The target was a DUF2969 family protein, or possibly one domain of it. Its site centred on a helical stretch near the C-terminus, with basic residues on a nearby strand and a segment close to the N-terminus also taking part.

Target sequence: MSKKNKAVEVDIIETDRHKGDQVDLEVKVKKKTIGQIQKKPGQNQVSALMSSGKKRQVKSVDEAIQAIIAEYNLHDL

Starting nanobody (VHH) sequence: QLQLVESGGGLVQAGGSMRLSCAASRNIDYVVMGWHRQAPGKQRELVAKIVDDVTYYADSVKGRFTISRDNTKNTVYLQMNSLKVEDTAVYYCAARAVYEPESYWGQGTQVTVSS

In silico complex, binder last:
Amino acid sequence: MSKKNKAVEVDIIETDRHKGDQVDLEVKVKKKTIGQIQKKPGQNQVSALMSSGKKRQVKSVDEAIQAIIAEYNLHDL
Amino acid sequence: QLQLVESGGGLVQAGGSMRLSCAASRNIDYVVMGWHRQAPGKQRELVAKIVDDVTYYADSVKGRFTISRDNTKNTVYLQMNSLKVEDTAVYYCAARAVYEPESYWGQGTQVTVSS
Repeated sequence: MSKKNKAVEVDIIETDRHKGDQVDLEVKVKKKTIGQIQKKPGQNQVSALMSSGKKRQVKSVDEAIQAIIAEYNLHDL
Repeated sequence: QLQLVESGGGLVQAGGSMRLSCAASRNIDYVVMGWHRQAPGKQRELVAKIVDDVTYYADSVKGRFTISRDNTKNTVYLQMNSLKVEDTAVYYCAARAVYEPESYWGQGTQVTVSS
């Protein structure tokens, strides 16, 4: 009989650069930063910086979060 | 729910090649996909895994096996070259979705390598 596991805990933290229309976020799992998200005002794309150092352009903050967590999940498969 | 169906297994001679496929029931963007295998009497072991353009391989298969994916078909592949008798196993497709703590598994496909 399987037991229910804990959900993945993810924290999204605004940095000091997150002001006005500028997006600047850190993504953390268990208090460890695993990626960063940036969008400058007037830009259509959001930049996701992975823990690997790779940078990916995506269409939204939600997609950036997903991309960062997906690469992090590679370690757990 | 995410369902995984493996195909492409069978009997092959040592030195031969085979390609496995794993069809997912929905979109696999941002999903970690992988292959594990289990030989009789042995524990299931990682063979290969992929997310986006990042791949990992077990040392025993490096240079011989290639994992790839086609997100437009929700499918991941395992190309197996230079097969050895030791590669004989049931091969399982696995997936780890973004916010979920557990992996999904397929039913497995048998690969048998004869000498």

Residues were numbered sequentially along each chain, not by an antibody scheme. All structures and binding changes were computed predictions, not laboratory measurements. At each step, one mutation in the binder was compared with the baseline, the best design up to that point.

## Step 1: Ala97Thr

Ala97Thr in CDR3 produced much looser predicted binding than the baseline. The alanine had only grazed target Asn73, and with threonine the binder could not be placed reliably. A larger, branched side chain may have disturbed the loop, though so faint a contact did not explain the loss. Ala97 was kept.

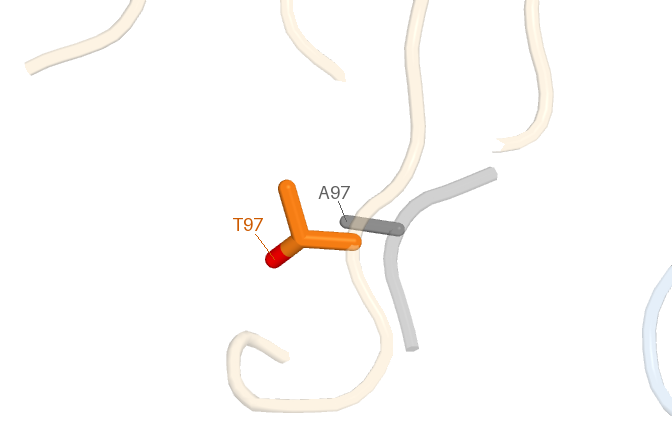
Ala97Thr, with the old side chain gray and the new one orange; target residues, blue in close-ups, were too distant to be drawn. Here and below, any dashes link polar atoms that lie close in one sampled model; the description keeps to bonds found in a majority of the models.

## Step 2: Val32Ala

When Val32Ala was made in CDR1, predicted binding went up. Valine had rested against target Asn73, Leu74 and Leu77. Alanine gave up Leu77 but held the others, while binder Val98 gained packing on target Ala70. The smaller side chain perhaps let the binder settle more closely against the helix. The mutation entered the baseline.

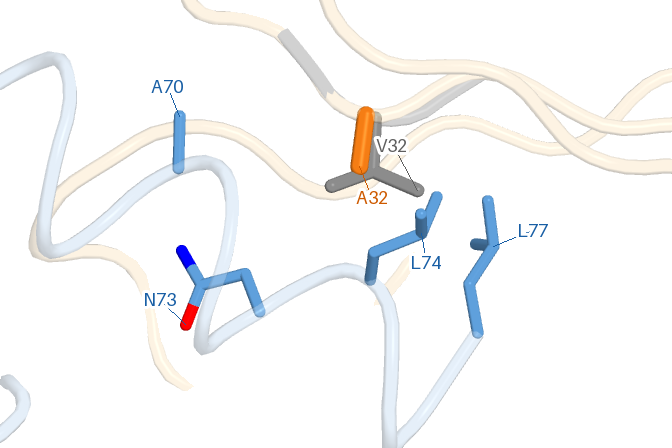
Val32Ala beside target Ala70, Asn73, Leu74 and Leu77.

## Step 3: Val98Thr

Val98Thr in CDR3, versus the new baseline, was predicted to be far weaker. Valine had packed against target Gln66, Ile69 and Ala70, and threonine lost the Ala70 contact. The side chains are similar in shape, so the likely cost was a hydroxyl replacing a methyl on a largely nonpolar patch. Val98 stayed.

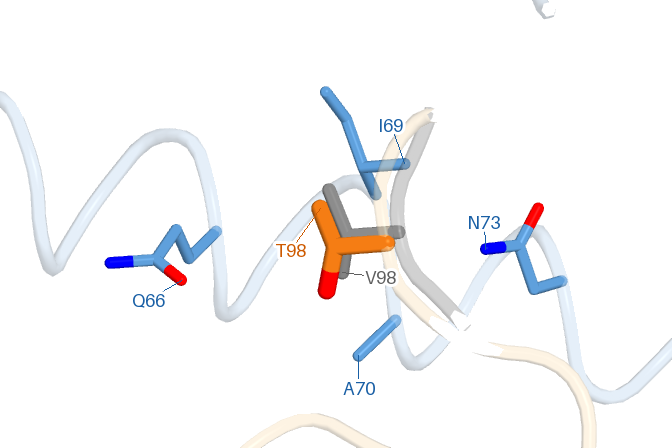
Val98Thr with target Gln66, Ile69, Ala70 and Asn73.

## Step 4: Tyr30Leu

The outcome of Tyr30Leu in CDR1 was a large loss of predicted binding. Tyrosine had lain against target Gln66 and Ala67, whereas the leucine variant had no dependable placement. Leucine is hydrophobic but lacks the broad ring and the hydroxyl, either of which may have suited this part of the helix. Tyr30 was retained.

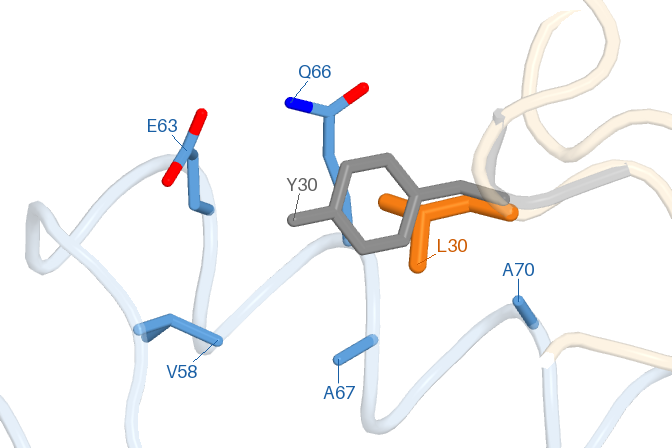
Tyr30Leu laid onto the earlier design's pose, near target Glu63, Gln66, Ala67 and Ala70.

## Step 5: Tyr99Thr

Looked at Tyr99Thr in CDR3 next. Predicted call: greatly reduced binding. Tyrosine had touched both target Val10 on a strand and Ile69 on the helix. With threonine the modelled complex was uncertain, plausibly because a short side chain could not span those elements. The baseline did not change.

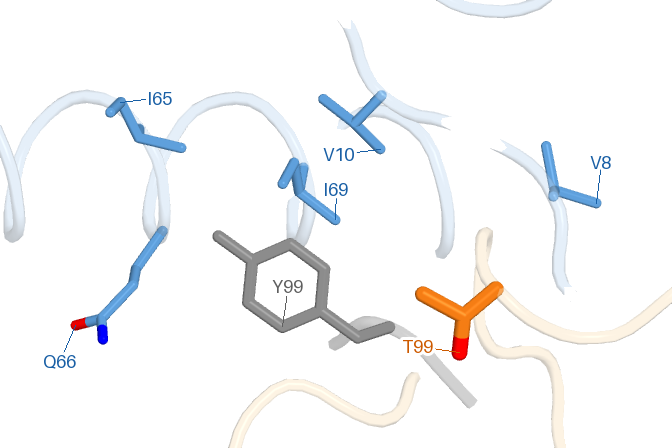
Tyr99Thr among target Val8, Val10, Ile65, Gln66 and Ile69.

## Step 6: Lys49Asp

The Lys49Asp variant, set against the baseline, was a far weaker predicted binder. This CDR2 lysine had hydrogen-bonded to the backbone of target Leu74 and packed along Leu74 and Leu77. Aspartate gave no trustworthy pose. Its short, negative side chain was probably a poor match for the backbone carbonyls at the helix end, and it was dropped.

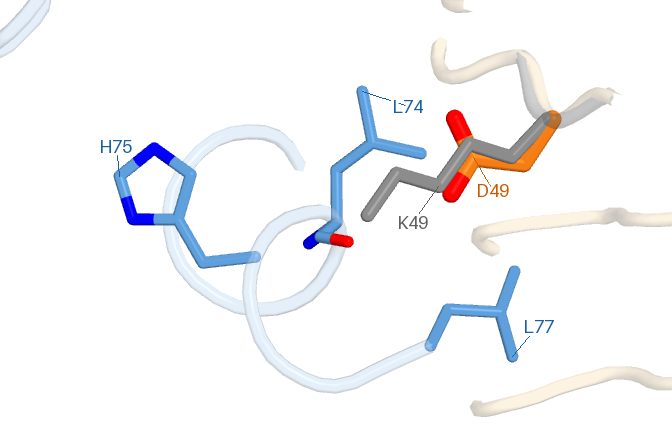
Lys49Asp laid onto the earlier design's pose, beside target Leu74, His75 and Leu77.

## Step 7: Lys49Ser

Lys49Ser produced much looser predicted binding than the baseline, and the binder's position was again unresolved. Serine is neutral, so negative charge alone could not explain both losses at this position. More likely, each replacement lacked lysine's long chain for packing on target Leu74 and Leu77, and its amine for reaching the backbone. Lys49 remained.

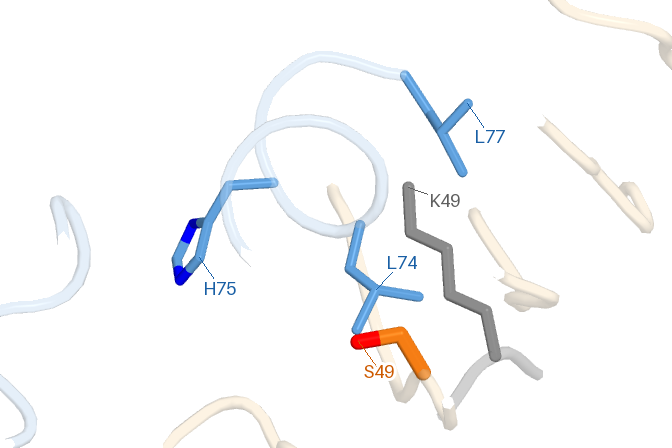
Lys49Ser with target Leu74, His75 and Leu77.

## Step 8: Ile50Trp

With Ile50Trp made in CDR2, predicted binding went down sharply. Isoleucine had only brushed target Leu74, and no reliable complex emerged with tryptophan. The bulky indole may have displaced the neighbouring binder residues Lys49 and Val51, which both contacted that leucine. Ile50 was kept.

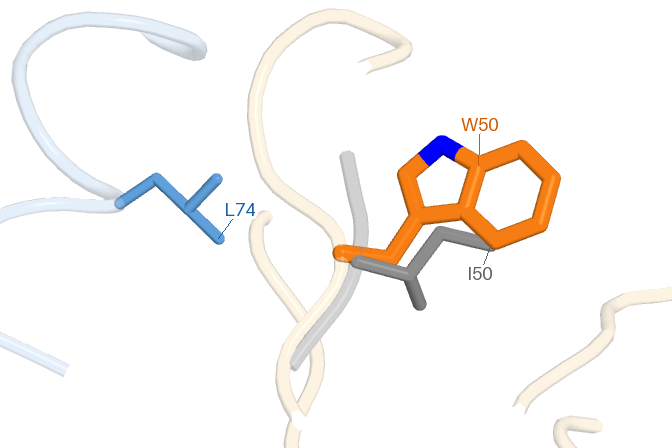
Ile50Trp laid onto the earlier design's pose, near target Leu74.

## Step 9: Tyr99Glu

Tyr99Glu versus the baseline: far weaker, by prediction. Tyrosine's packing on target Val10 and Ile69 gave way to glancing contact with Ala7 and Val8. Binder Pro101 picked up target Asn5, but this did not compensate. A carboxylate presumably fitted poorly on the hydrophobic surface that the ring had covered. Tyr99 stayed.

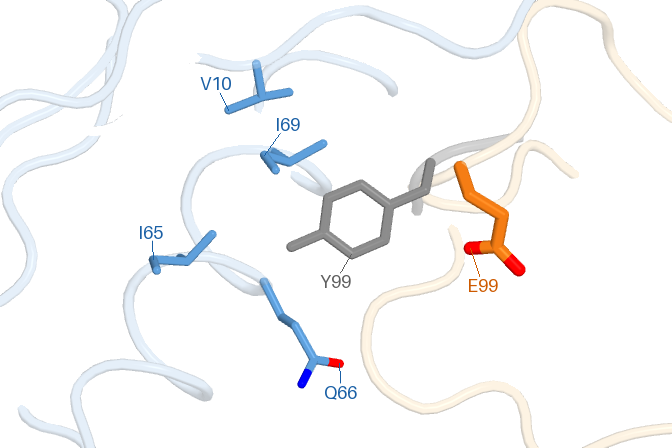
Tyr99Glu with target Val10, Ile65, Gln66 and Ile69.

## Step 10: Glu100Met

The predicted outcome of Glu100Met in CDR3 was a large loss of binding. Glutamate had made only marginal contact with target Val8, yet the methionine variant could not be positioned with confidence. The contacts did not account for this, although the loop may have favored a polar residue here. Glu100 was retained.

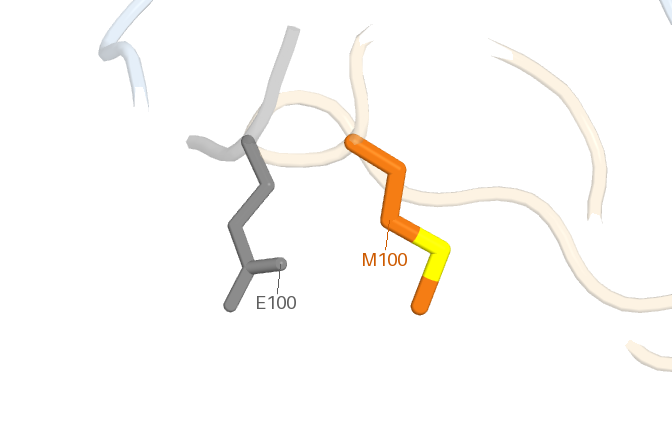
Glu100Met, with no target residue near enough to be drawn.

## Step 11: Arg96Gln

Looked at Arg96Gln in CDR3. Predicted call: much reduced binding. Arginine had packed against target Asn73 and formed a salt bridge with Asp76, while glutamine left the pose in doubt. Glutamine is polar but shorter and uncharged, so lost reach, lost charge or both could have been responsible. It was not carried forward.

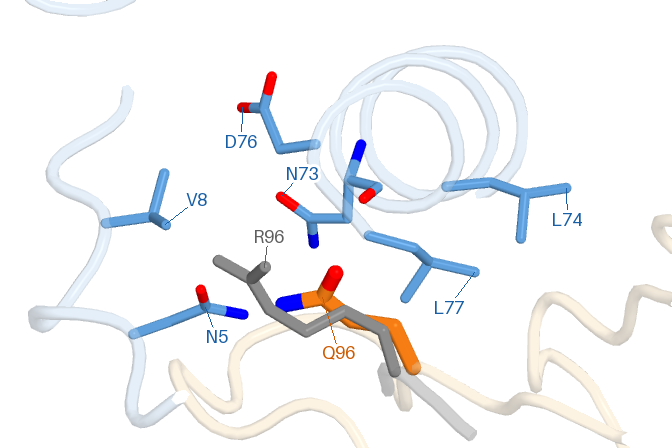
Arg96Gln near target Asn73, Leu74, Asp76 and Leu77.

## Step 12: Arg96Pro

Set against the baseline, the Arg96Pro variant was predicted to be a far weaker binder. No credible pose replaced the one in which arginine met target Asn73 and Asp76. Besides removing the long cationic side chain, proline restricts the backbone and may have distorted the base of CDR3. Arg96 remained.

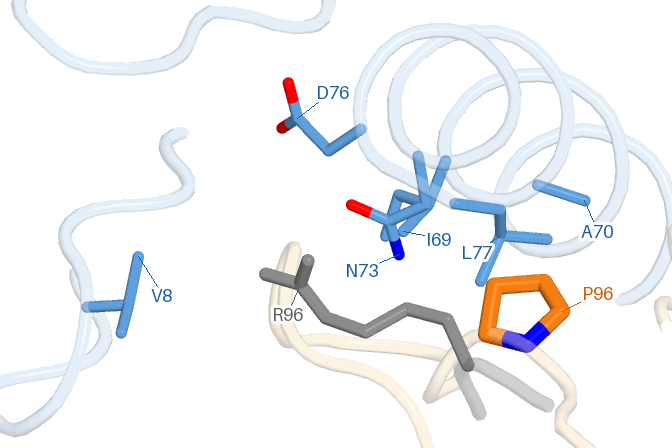
Arg96Pro with target Val8, Ile69, Ala70, Asn73, Asp76 and Leu77.

## Step 13: Asp52Ile

Asp52Ile in CDR2 produced tighter predicted binding than the baseline. Aspartate had formed a salt bridge with target Arg56. Isoleucine instead packed against Arg56 and Ala67, and binder Val54 regained a contact with target Leu74 seen in the starting design. Exposed salt bridges often contribute little because water competes for both charges, so nonpolar packing between strand and helix may have been worth more. Ile52 joined Ala32 in the baseline.

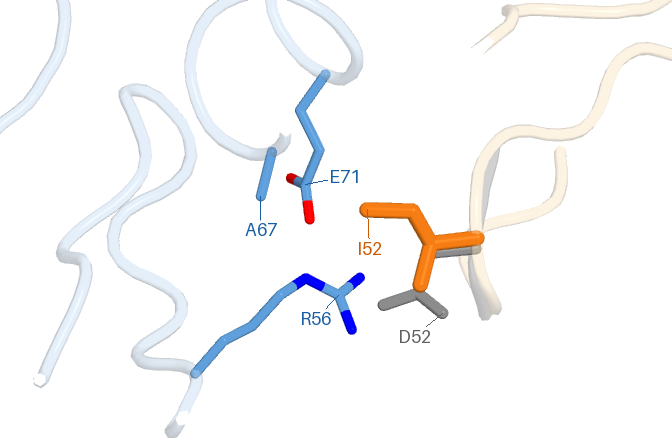
Asp52Ile beside target Arg56, Ala67 and Glu71.

## Step 14: Val51Thr

When Val51Thr was made in CDR2, predicted binding went down. Valine had covered target Ala70, Glu71 and Leu74, while threonine held only Leu74. As at binder position 98, a hydroxyl seemed less suited than a methyl to lying against the helix. Val51 was kept.

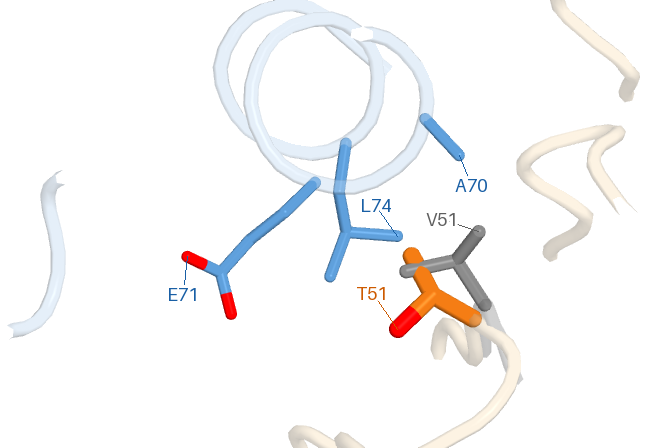
Val51Thr with target Ala70, Glu71 and Leu74.

## Step 15: Arg96Leu

Arg96Leu versus the baseline was computed to be far weaker. In this baseline's model, arginine packed on target Asn73 without the Asp76 salt bridge, and leucine touched both residues. The losses appeared further along CDR3: binder Tyr99 lost its backbone hydrogen bond to target Val8 and its packing on Val10, and binder Pro101 left target Val8. Arginine may therefore have helped to position the loop, which would also fit the glutamine and proline results. Arg96 stayed.

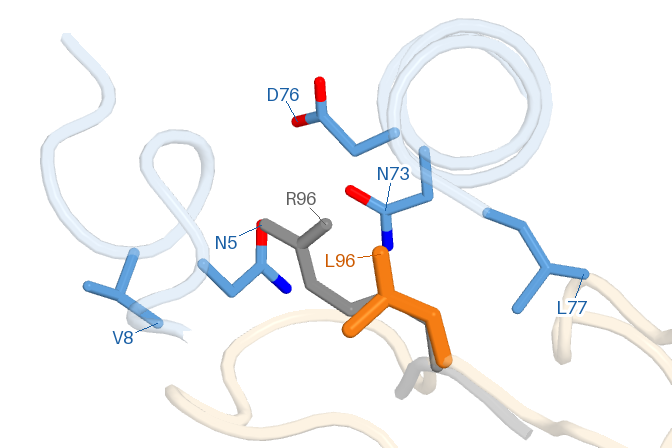
Arg96Leu among target Asn5, Val8, Asn73, Asp76 and Leu77.

## Step 16: Pro101Glu

The outcome of Pro101Glu in CDR3 was a gain in predicted binding. Proline had lain along target Asn5, Lys6, Ala7 and Val8. Glutamate kept the packing on Lys6 and Val8, and added a backbone-to-backbone hydrogen bond with Lys6 and a salt bridge with target Lys30. Binder Glu100 also gained a hydrogen bond and packing with target Asn5, and binder Tyr99 reached target Gln66.

Unlike proline, glutamate has a backbone NH to donate, so the benefit could have come from the main chain, the charge or both. The mutation entered the baseline.

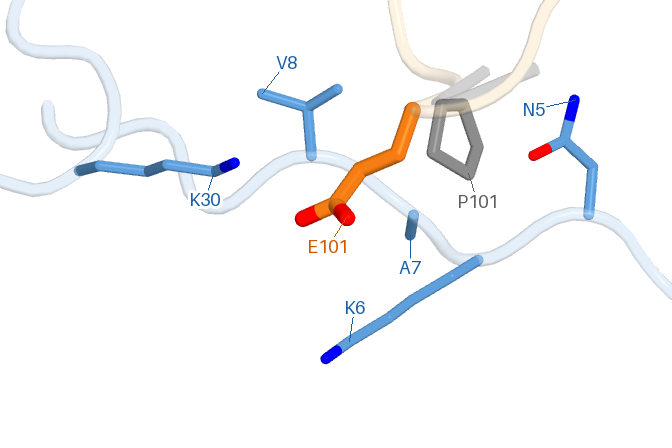
Pro101Glu with target Asn5, Lys6, Ala7, Val8 and Lys30.

## Step 17: Tyr99Ile

Looked at Tyr99Ile. Predicted call: greatly reduced binding. Tyrosine had packed on target Val10, Gln66 and Ile69, with its backbone hydrogen-bonded to that of Val8. Isoleucine packed on target Val8, Val10, Val29, Ile69 and Tyr72, but lacked that bond. Hydrogen bonds from binder Lys49 to target His75 and from binder Ala97 to target Asn73 also disappeared.

In exchange, binder Tyr30 hydrogen-bonded to target Glu63, binder Arg96 packed on target Asp76 and Leu77, and binder Asp53 no longer sat near the like charge of target Glu71. The interface appeared to have shifted, with broader packing failing to repay the lost backbone bonds. Tyr99 was retained.

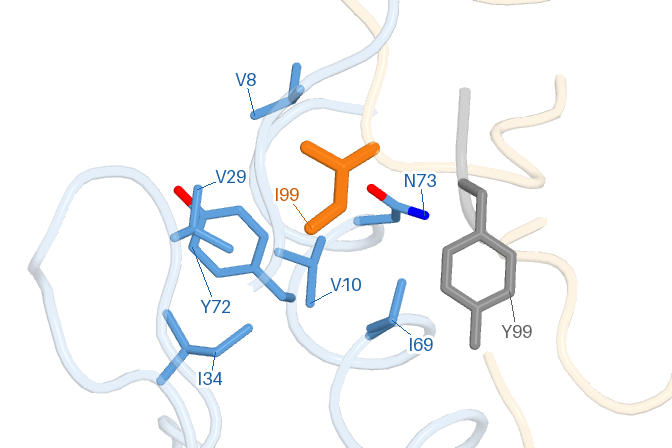
Tyr99Ile with the old binder laid onto the new pose, near target Val8, Val10, Val29, Ile69 and Tyr72.

## Step 18: Ala95His

The Ala95His variant, set against the baseline, was a weaker predicted binder. At this CDR3 position, both residues merely skimmed target Leu77. Binder Gln1 and Tyr104 gained packing on target Asn5, as did binder Glu101 on target Lys30. However, hydrogen bonds from binder Lys49 to target Leu77 and from binder Glu102 to target Asn5 were lost, and binder Tyr99 left target Gln66. The larger ring probably acted indirectly by moving its neighbours. Ala95 stayed.

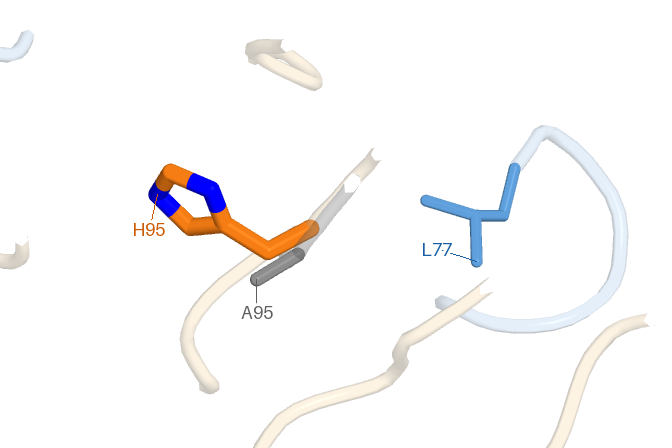
Ala95His beside target Leu77.

## Step 19: Met33Asp

Met33Asp in CDR1 produced much looser predicted binding than the baseline. Neither residue had more than slight contact with target Leu77. Binder Tyr30 came off target Ala67, binder Ala32 came off target Asn73, and binder Lys49 lost its hydrogen bond to target Leu74. New contacts from binder Arg96 to target Asn73 and Leu74, and from binder Val98 to target Ala70, did not offset this. Methionine here usually points into a nanobody's core, so a buried charge may have unsettled the loops. Met33 was kept.

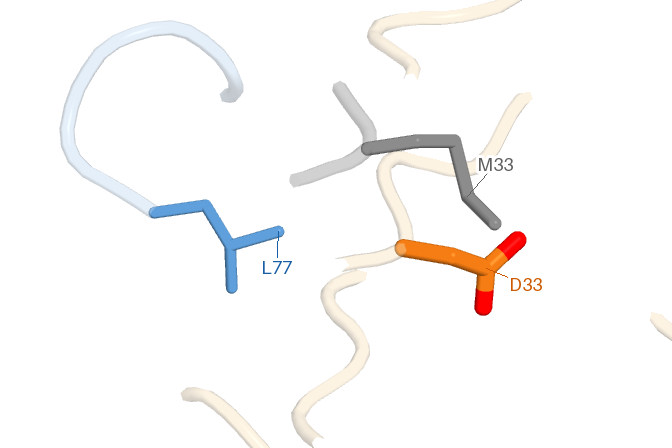
Met33Asp near target Leu77.

## The best design and what the predictions favored

The best design carried Val32Ala, Asp52Ile and Pro101Glu. It was predicted to bind far better than the starting nanobody, and its interface was modelled with confidence.

Final sequence: QLQLVESGGGLVQAGGSMRLSCAASRNIDYVAMGWHRQAPGKQRELVAKIVIDVTYYADSVKGRFTISRDNTKNTVYLQMNSLKVEDTAVYYCAARAVYEEESYWGQGTQVTVSS

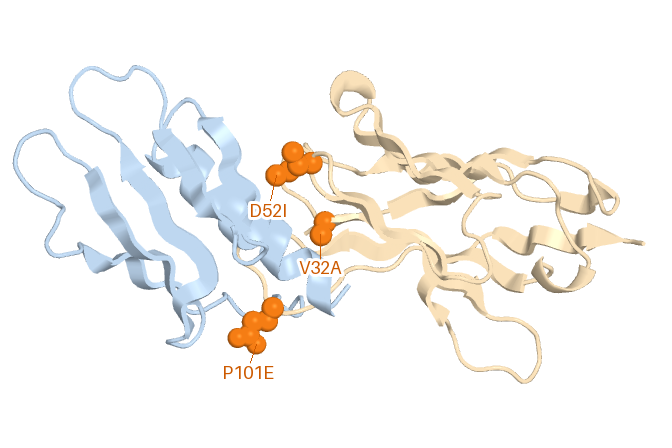
The whole final complex, with the target pale blue, the binder pale orange, and the Ala32, Ile52 and Glu101 side chains as orange spheres.

Along the target helix from Gln66 to Leu74, the predictions favored a close, mostly nonpolar binder surface: an aromatic Tyr30, a small Ala32, and valine over threonine at positions 51 and 98. A hydrophobic Ile52 was preferred to aspartate beside target Arg56 and Ala67, while binder Asp53 supplied salt bridges to target Lys54 and Arg56. At the helix end, long basic side chains were favored, with binder Lys49 reaching the backbone of target Leu74, His75 and Leu77, and binder Arg96 meeting target Asn73 and Asp76.

On the target's N-terminal segment, the predictions favored backbone pairing with CDR3. Binder Tyr99 bonded to the backbone of target Val8 while spanning Val10 and Ile69, and it outranked small, acidic and aliphatic replacements alike. Glutamate was preferred at binder position 100, beside target Asn5, and at 101, where it engaged target Lys6 and Lys30.

The models argued against shortening the binder's Lys49 or Arg96, removing its interface rings, or putting polar groups on its nonpolar contacts. They also disfavored added bulk at binder positions 50, 95 and 97 and a negative charge at 33, even though those side chains scarcely met the target.